# Changes to a minibinder against Replication factor A protein 3

The target is Replication factor A protein 3 from Polyporales.

Target sequence: MTPRVNSARMPDFQGQVVRLTGKVLRLSDASNEAVLQASDGGEVRVVLSNLNPTLMTDAYVEVVGKVAGNDELRALATIDLGNELDMGLVNYVVERYHDPRFASLV

Starting binder: SKLEFIKDLLNEFWDILLKLEKEGKITAQDAKGFYGKLEEKFLAALAEGKTKEEIAQIAEDMIQEVADFVKS

Co-folded model of the target and the binder:
Amino acid sequence: MTPRVNSARMPDFQGQVVRLTGKVLRLSDASNEAVLQASDGGEVRVVLSNLNPTLMTDAYVEVVGKVAGNDELRALATIDLGNELDMGLVNYVVERYHDPRFASLV
Amino acid sequence: SKLEFIKDLLNEFWDILLKLEKEGKITAQDAKGFYGKLEEKFLAALAEGKTKEEIAQIAEDMIQEVADFVKS
Repeated sequence: MTPRVNSARMPDFQGQVVRLTGKVLRLSDASNEAVLQASDGGEVRVVLSNLNPTLMTDAYVEVVGKVAGNDELRALATIDLGNELDMGLVNYVVERYHDPRFASLV
Repeated sequence: SKLEFIKDLLNEFWDILLKLEKEGKITAQDAKGFYGKLEEKFLAALAEGKTKEEIAQIAEDMIQEVADFVKS
């Protein structure tokens, strides 16, 4: 299970693999990194590691990656999501994913 | 686990709703409504001890409800 997160929830998942949806703000070929704006507005630095940054051609992307800091992901995969995305809707779903009632009922 | 199964179904349902919203077939408000409705049905199903098979049927019924809404 790969939990969905926004910027605020990343510290809860240190060292774990998560899914983060964001808008690409900057992409650096020199450092092989991207900066994404997460669905809650926070900025997240994504280390692309062995990934080809040319695969991130859309404005919006989902990153599957390991949390390496409060605002850093080490990407394992990226998935293009197009050039328009309702980030308010994305953030709503992230927060529903973490509804504590699921844990209390299991 | 049953929790993991439910979370996977919610993720698949979200992908459907997001695609429909991006295509303009439903609004963001519609998408939130459908997602919340399925979430509440899954919470009730967990409380009632339903099987994975019954939980999967709840998700399939909700997908059909969305399809019917889009057609109307």

The structures and binding effects described here come from predictions, not measurements.

## Glu40→Phe

Which binds more strongly, the Glu40→Phe mutant or the starting binder?

Prediction: Neither; they look equivalent. Glutamate forms a salt bridge with target Arg101, whereas phenylalanine finds no lasting partner, so that bridge appears dispensable. Glu40 stays.

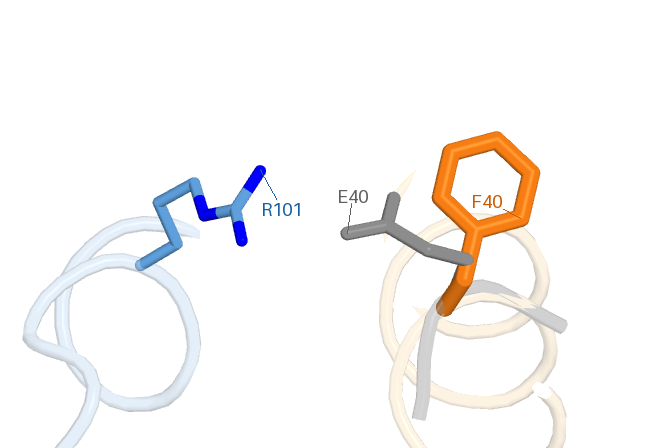
Glu40→Phe beside target Arg101, with the old side chain gray, the new one orange and target residues blue. Here and below, any dashes link polar atoms that lie close in one sampled model; the description keeps to bonds found in a majority of the models.

## Leu43→Gln

Should Leu43→Gln bind worse than the best design so far?

Prediction: Yes, far worse. Leucine rests against target Arg101, Phe102 and Leu105; with glutamine, the binder cannot be placed reliably. A polar amide probably suits this largely greasy patch poorly.

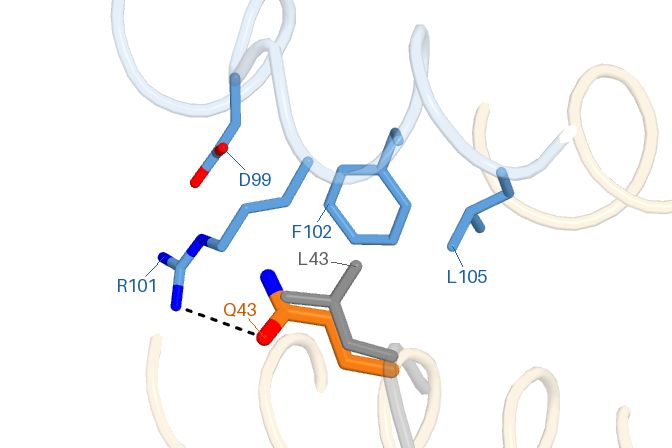
Leu43→Gln with target Asp99, Arg101, Phe102 and Leu105.

## Leu46→Met

If we make Leu46→Met, do we lose affinity?

Prediction: No, affinity holds. Methionine, also hydrophobic, keeps leucine's contacts with target Phe102 and Leu105, though it loses Val106. With no advantage, the change is set aside.

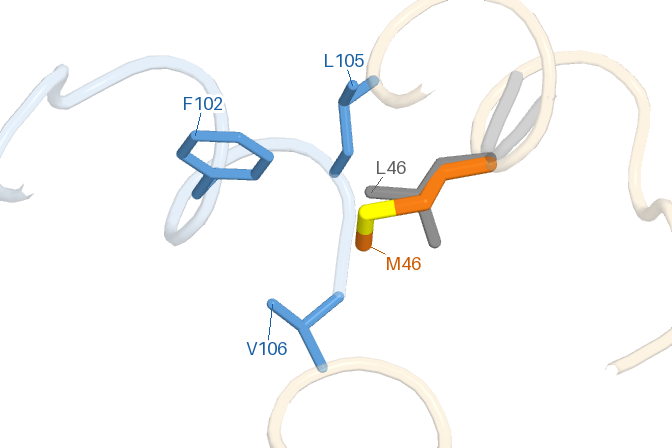
Leu46→Met with target Phe102, Leu105 and Val106.

## Leu43→His

How does Leu43→His rank against the best design so far?

Prediction: It binds far more weakly. Leucine's packing against target Arg101, Phe102 and Leu105 gives way to an uncertain binding arrangement. Both polar replacements fare badly, suggesting that this position needs a hydrophobic side chain.

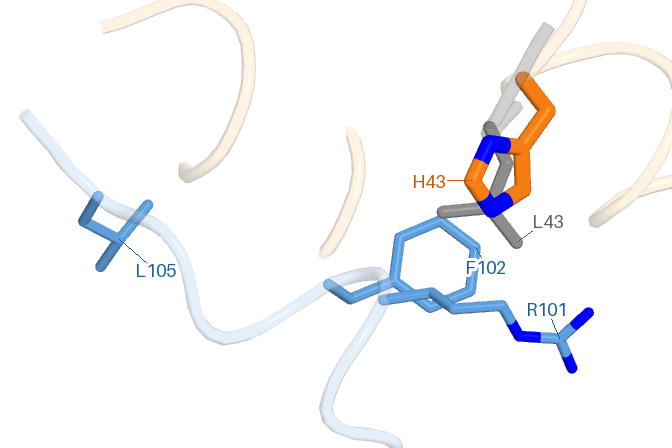
Leu43→His with target Arg101, Phe102 and Leu105.

## Leu18→Gln

Should we expect weaker binding from Leu18→Gln?

Prediction: Yes, much weaker. Leucine touches target Leu85, while the glutamine mutant has no dependable placement on the target. The starting binder may rely on that contact, but the cause remains uncertain.

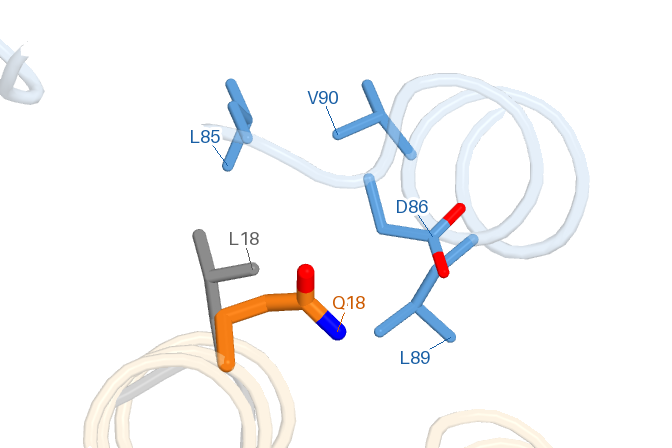
Leu18→Gln, overlaid on the earlier design's pose, with target Leu85, Asp86, Leu89 and Val90.

## Glu21→Tyr

Does Glu21→Tyr cost affinity?

Prediction: No, it brings a large gain. Glutamate, on the binder's first helix, touches target Leu89 but sits near the likewise negative Asp86. Tyrosine keeps the Leu89 contact, adds target Leu85 and hydrogen-bonds to the backbone of Asp86. Relief of repulsion and fuller packing probably both contribute. This mutant becomes the best design so far.

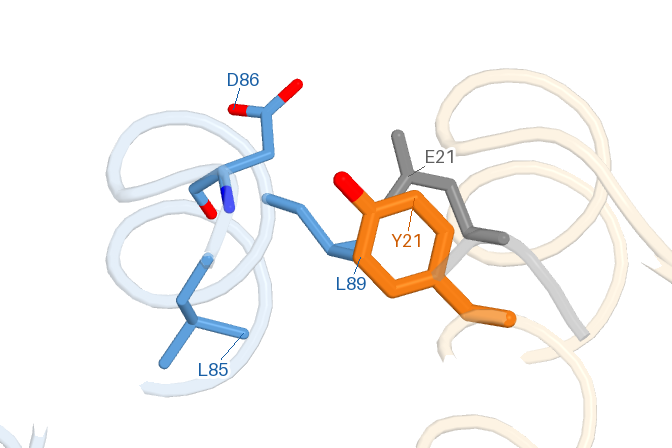
Glu21→Tyr with target Leu85, Asp86 and Leu89.

## Lys32→Met

Which binds more strongly, the Tyr21 design with Lys32→Met or without it?

Prediction: They look alike. Both side chains lie against target Leu89 and Tyr92, and the binder's backbone keeps its hydrogen bond to Tyr92. Lysine's long carbon chain seems to matter more than its charge. Lys32 stays.

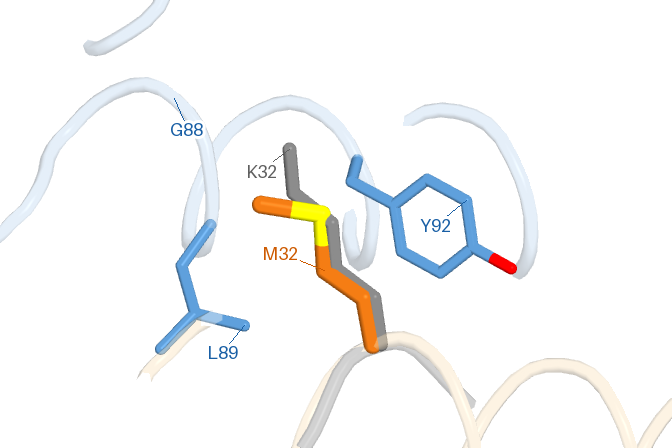
Lys32→Met with target Gly88, Leu89 and Tyr92.

## Lys32→Ile

Should Lys32→Ile bind worse than the best design so far?

Prediction: Yes, worse. Isoleucine still touches target Leu89 and Tyr92, but the hydrogen bond to Tyr92 disappears, as does binder Tyr21's bond to target Asp86. Since methionine is tolerated, branching close to the backbone may be the difficulty.

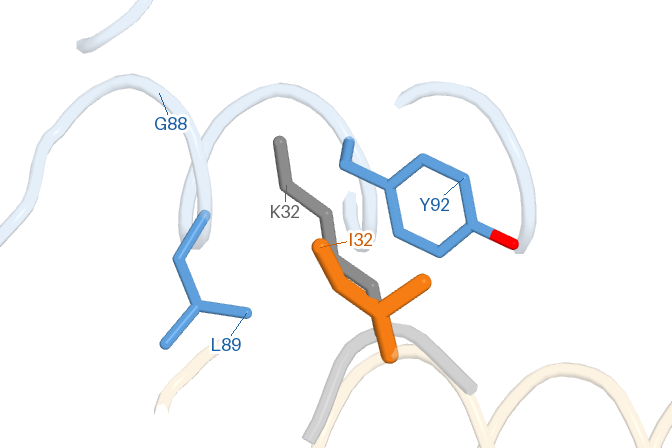
Lys32→Ile with target Gly88, Leu89 and Tyr92.

## Asn11→Phe

If we make Asn11→Phe, does affinity fall?

Prediction: Yes, sharply. Asparagine hydrogen-bonds to target Arg4, whereas phenylalanine only leans on it. Arg4 also loses its contact with binder Trp14 and its salt bridge with binder Asp15, suggesting that the bulky ring disrupts the network around the arginine.

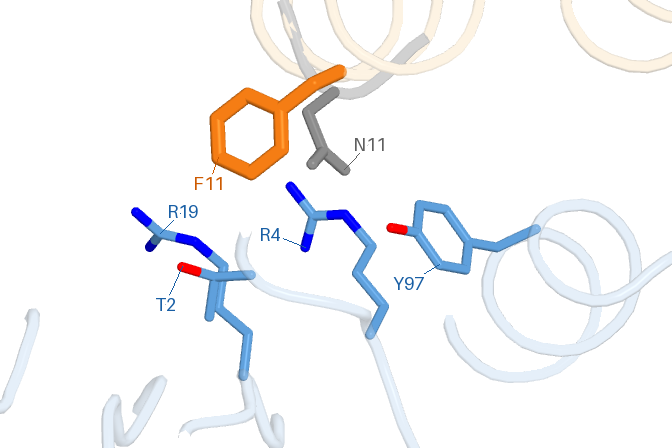
Asn11→Phe with target Thr2, Arg4, Arg19 and Tyr97.

## Leu18→Val

Which binds more tightly, Leu18→Val or the best design so far?

Prediction: The best design so far, by a wide margin. Leucine only grazes target Leu81 and Leu85 here, and valine makes no persistent contact. That small difference hardly explains the drop. The effect may be indirect, since binder Tyr21 also loses its packing against target Leu89.

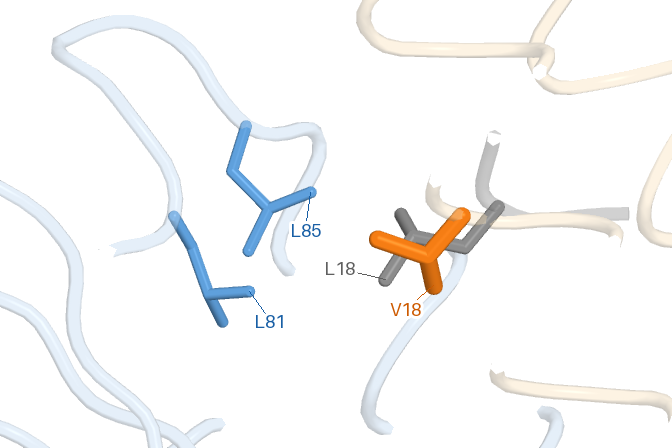
Leu18→Val with target Leu81 and Leu85.

## Lys22→Arg

Should Lys22→Arg weaken binding?

Prediction: No, it should strengthen it. Both residues touch target Leu81 and hydrogen-bond to its backbone, so their own contacts leave the gain unexplained. Arginine's broader charged group may seat the helix better: binder Leu18 now packs against Leu81, and binder Asn11 against target Arg4. Arg22 is carried forward with Tyr21.

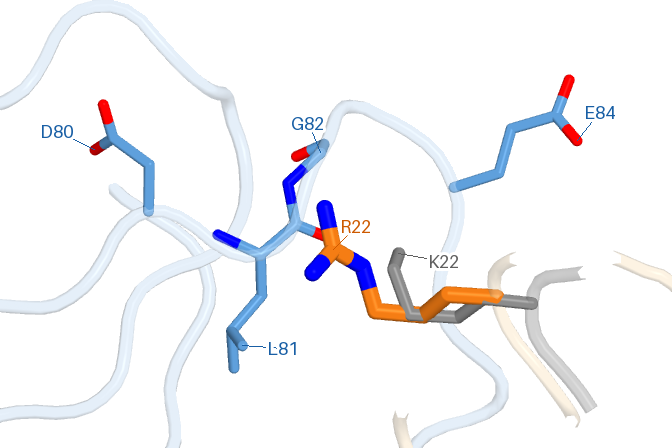
Lys22→Arg with target Asp80, Leu81, Gly82 and Glu84.

## Leu18→Gln alongside Tyr21 and Arg22

With Tyr21 and Arg22 in the binder, does Leu18→Gln lose affinity?

Prediction: Yes, affinity falls. Glutamine keeps leucine's contact with target Leu81 and adds Leu85, but binder Tyr21 loses its hydrogen bond to target Asp86. The penalty is smaller than in the starting binder, perhaps because the new neighbors help hold this region.

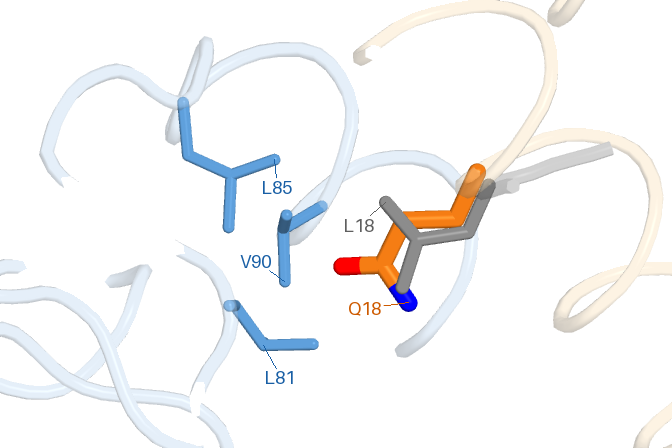
Leu18→Gln with target Leu81, Leu85 and Val90.

## Tyr35→Ile

How does Tyr35→Ile compare with the best design so far?

Prediction: They bind about equally. Isoleucine preserves tyrosine's contacts with target Val93 and Arg96 and adds Tyr92. Nonpolar packing against this target helix seems sufficient without a ring. Tyr35 stays.

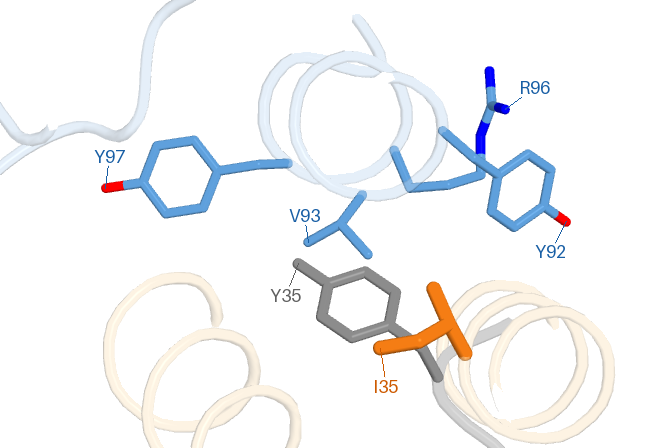
Tyr35→Ile with target Tyr92, Val93, Arg96 and Tyr97.

## Trp14→Leu

Should the Trp14→Leu mutant bind less well?

Prediction: Yes, far less well. Tryptophan spans target Arg4, Leu89 and Val93. Leucine reaches only Arg4 and Val93, and binder Leu18 shifts from target Leu81 to Leu89. The large indole ring probably fills space that leucine cannot.

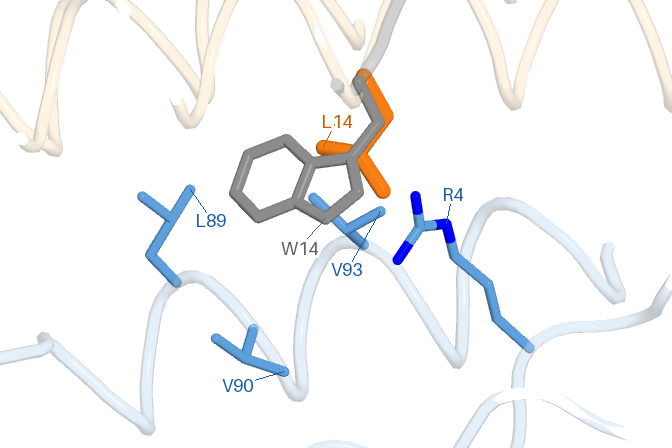
Trp14→Leu with target Arg4, Leu89, Val90 and Val93.

## Ala47→Gln

Do we give up affinity with Ala47→Gln?

Prediction: No, it stays about level. Alanine just brushes target Leu105, and the longer glutamine packs against it. Extra contact at this edge apparently adds little, and Ala47 remains.

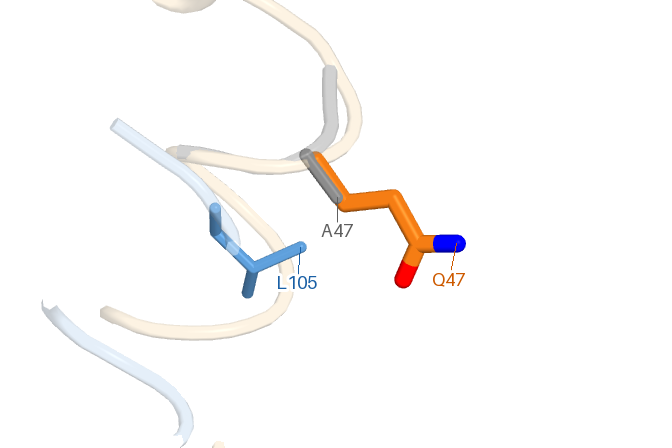
Ala47→Gln with target Leu105.

## Leu18→Ser

Which is the stronger binder, Leu18→Ser or the best design so far?

Prediction: Neither stands out. Serine gives up leucine's contact with target Leu81, and binder Arg22 loses its hydrogen bond there while gaining contact with target Leu85. The contacts do not explain why serine is tolerated when glutamine and valine are not. Leu18 stays.

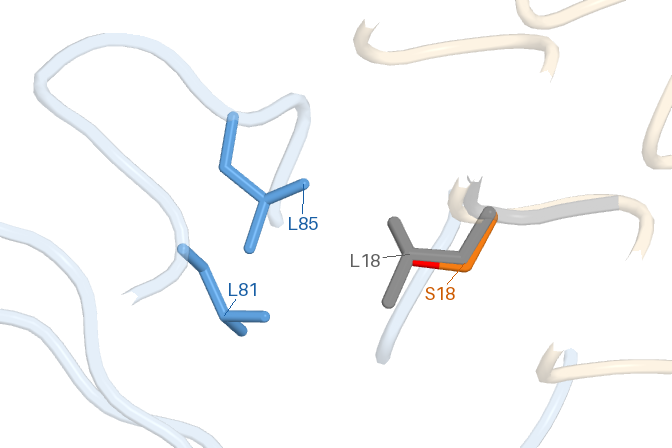
Leu18→Ser with target Leu81 and Leu85.

## Tyr35→Phe

Should Tyr35→Phe bind worse than the best design so far?

Prediction: No, about the same. Phenylalanine lies against target Val93 and Arg96 as tyrosine does, so the hydroxyl appears unnecessary. The change is not carried forward.

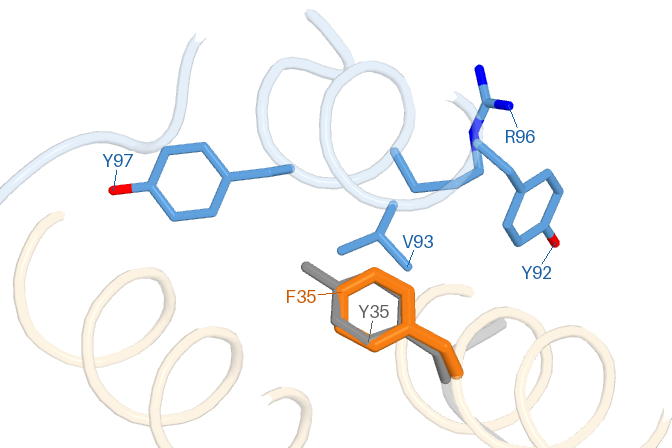
Tyr35→Phe with target Tyr92, Val93, Arg96 and Tyr97.

## What does this target want from a binder?

The best design overall combines Glu21→Tyr and Lys22→Arg and is predicted to bind far better than the starting binder.

Final sequence: SKLEFIKDLLNEFWDILLKLYREGKITAQDAKGFYGKLEEKFLAALAEGKTKEEIAQIAEDMIQEVADFVKS

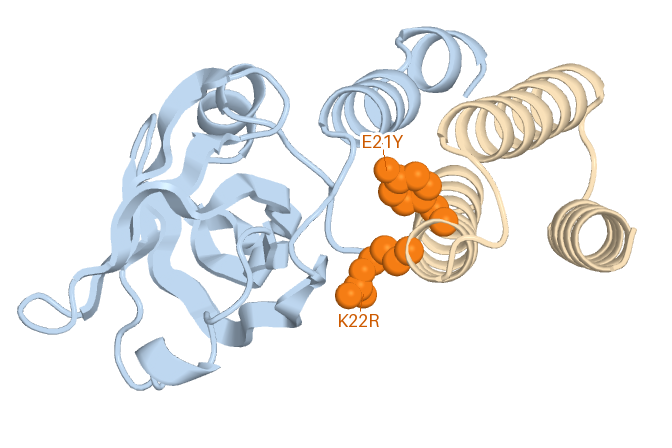
The final complex, with the target pale blue, the binder pale orange and the changed side chains, Tyr21 and Arg22, as orange spheres.

On the binder's first helix, the predictions favor a hydrogen-bonding Asn11 facing target Arg4, and a large aromatic Trp14 reaching from Arg4 to Leu89 and Val93. They prefer tyrosine to a negative charge at position 21, beside target Asp86, and arginine to lysine at position 22, beside target Leu81.

On the second helix, they favor hydrophobic Leu43 against target Phe102 and Leu105, and a long, unbranched side chain at position 32. Position 35 accepts tyrosine, phenylalanine or isoleucine, while positions 40, 46 and 47 each tolerate the change tried.

The predictions argue against polar residues at binder position 43, a bulky ring at 11, a smaller side chain at 14 and isoleucine at 32. Position 18 follows no simple rule: they support leucine, or serine alongside Tyr21 and Arg22, and disfavor glutamine and valine.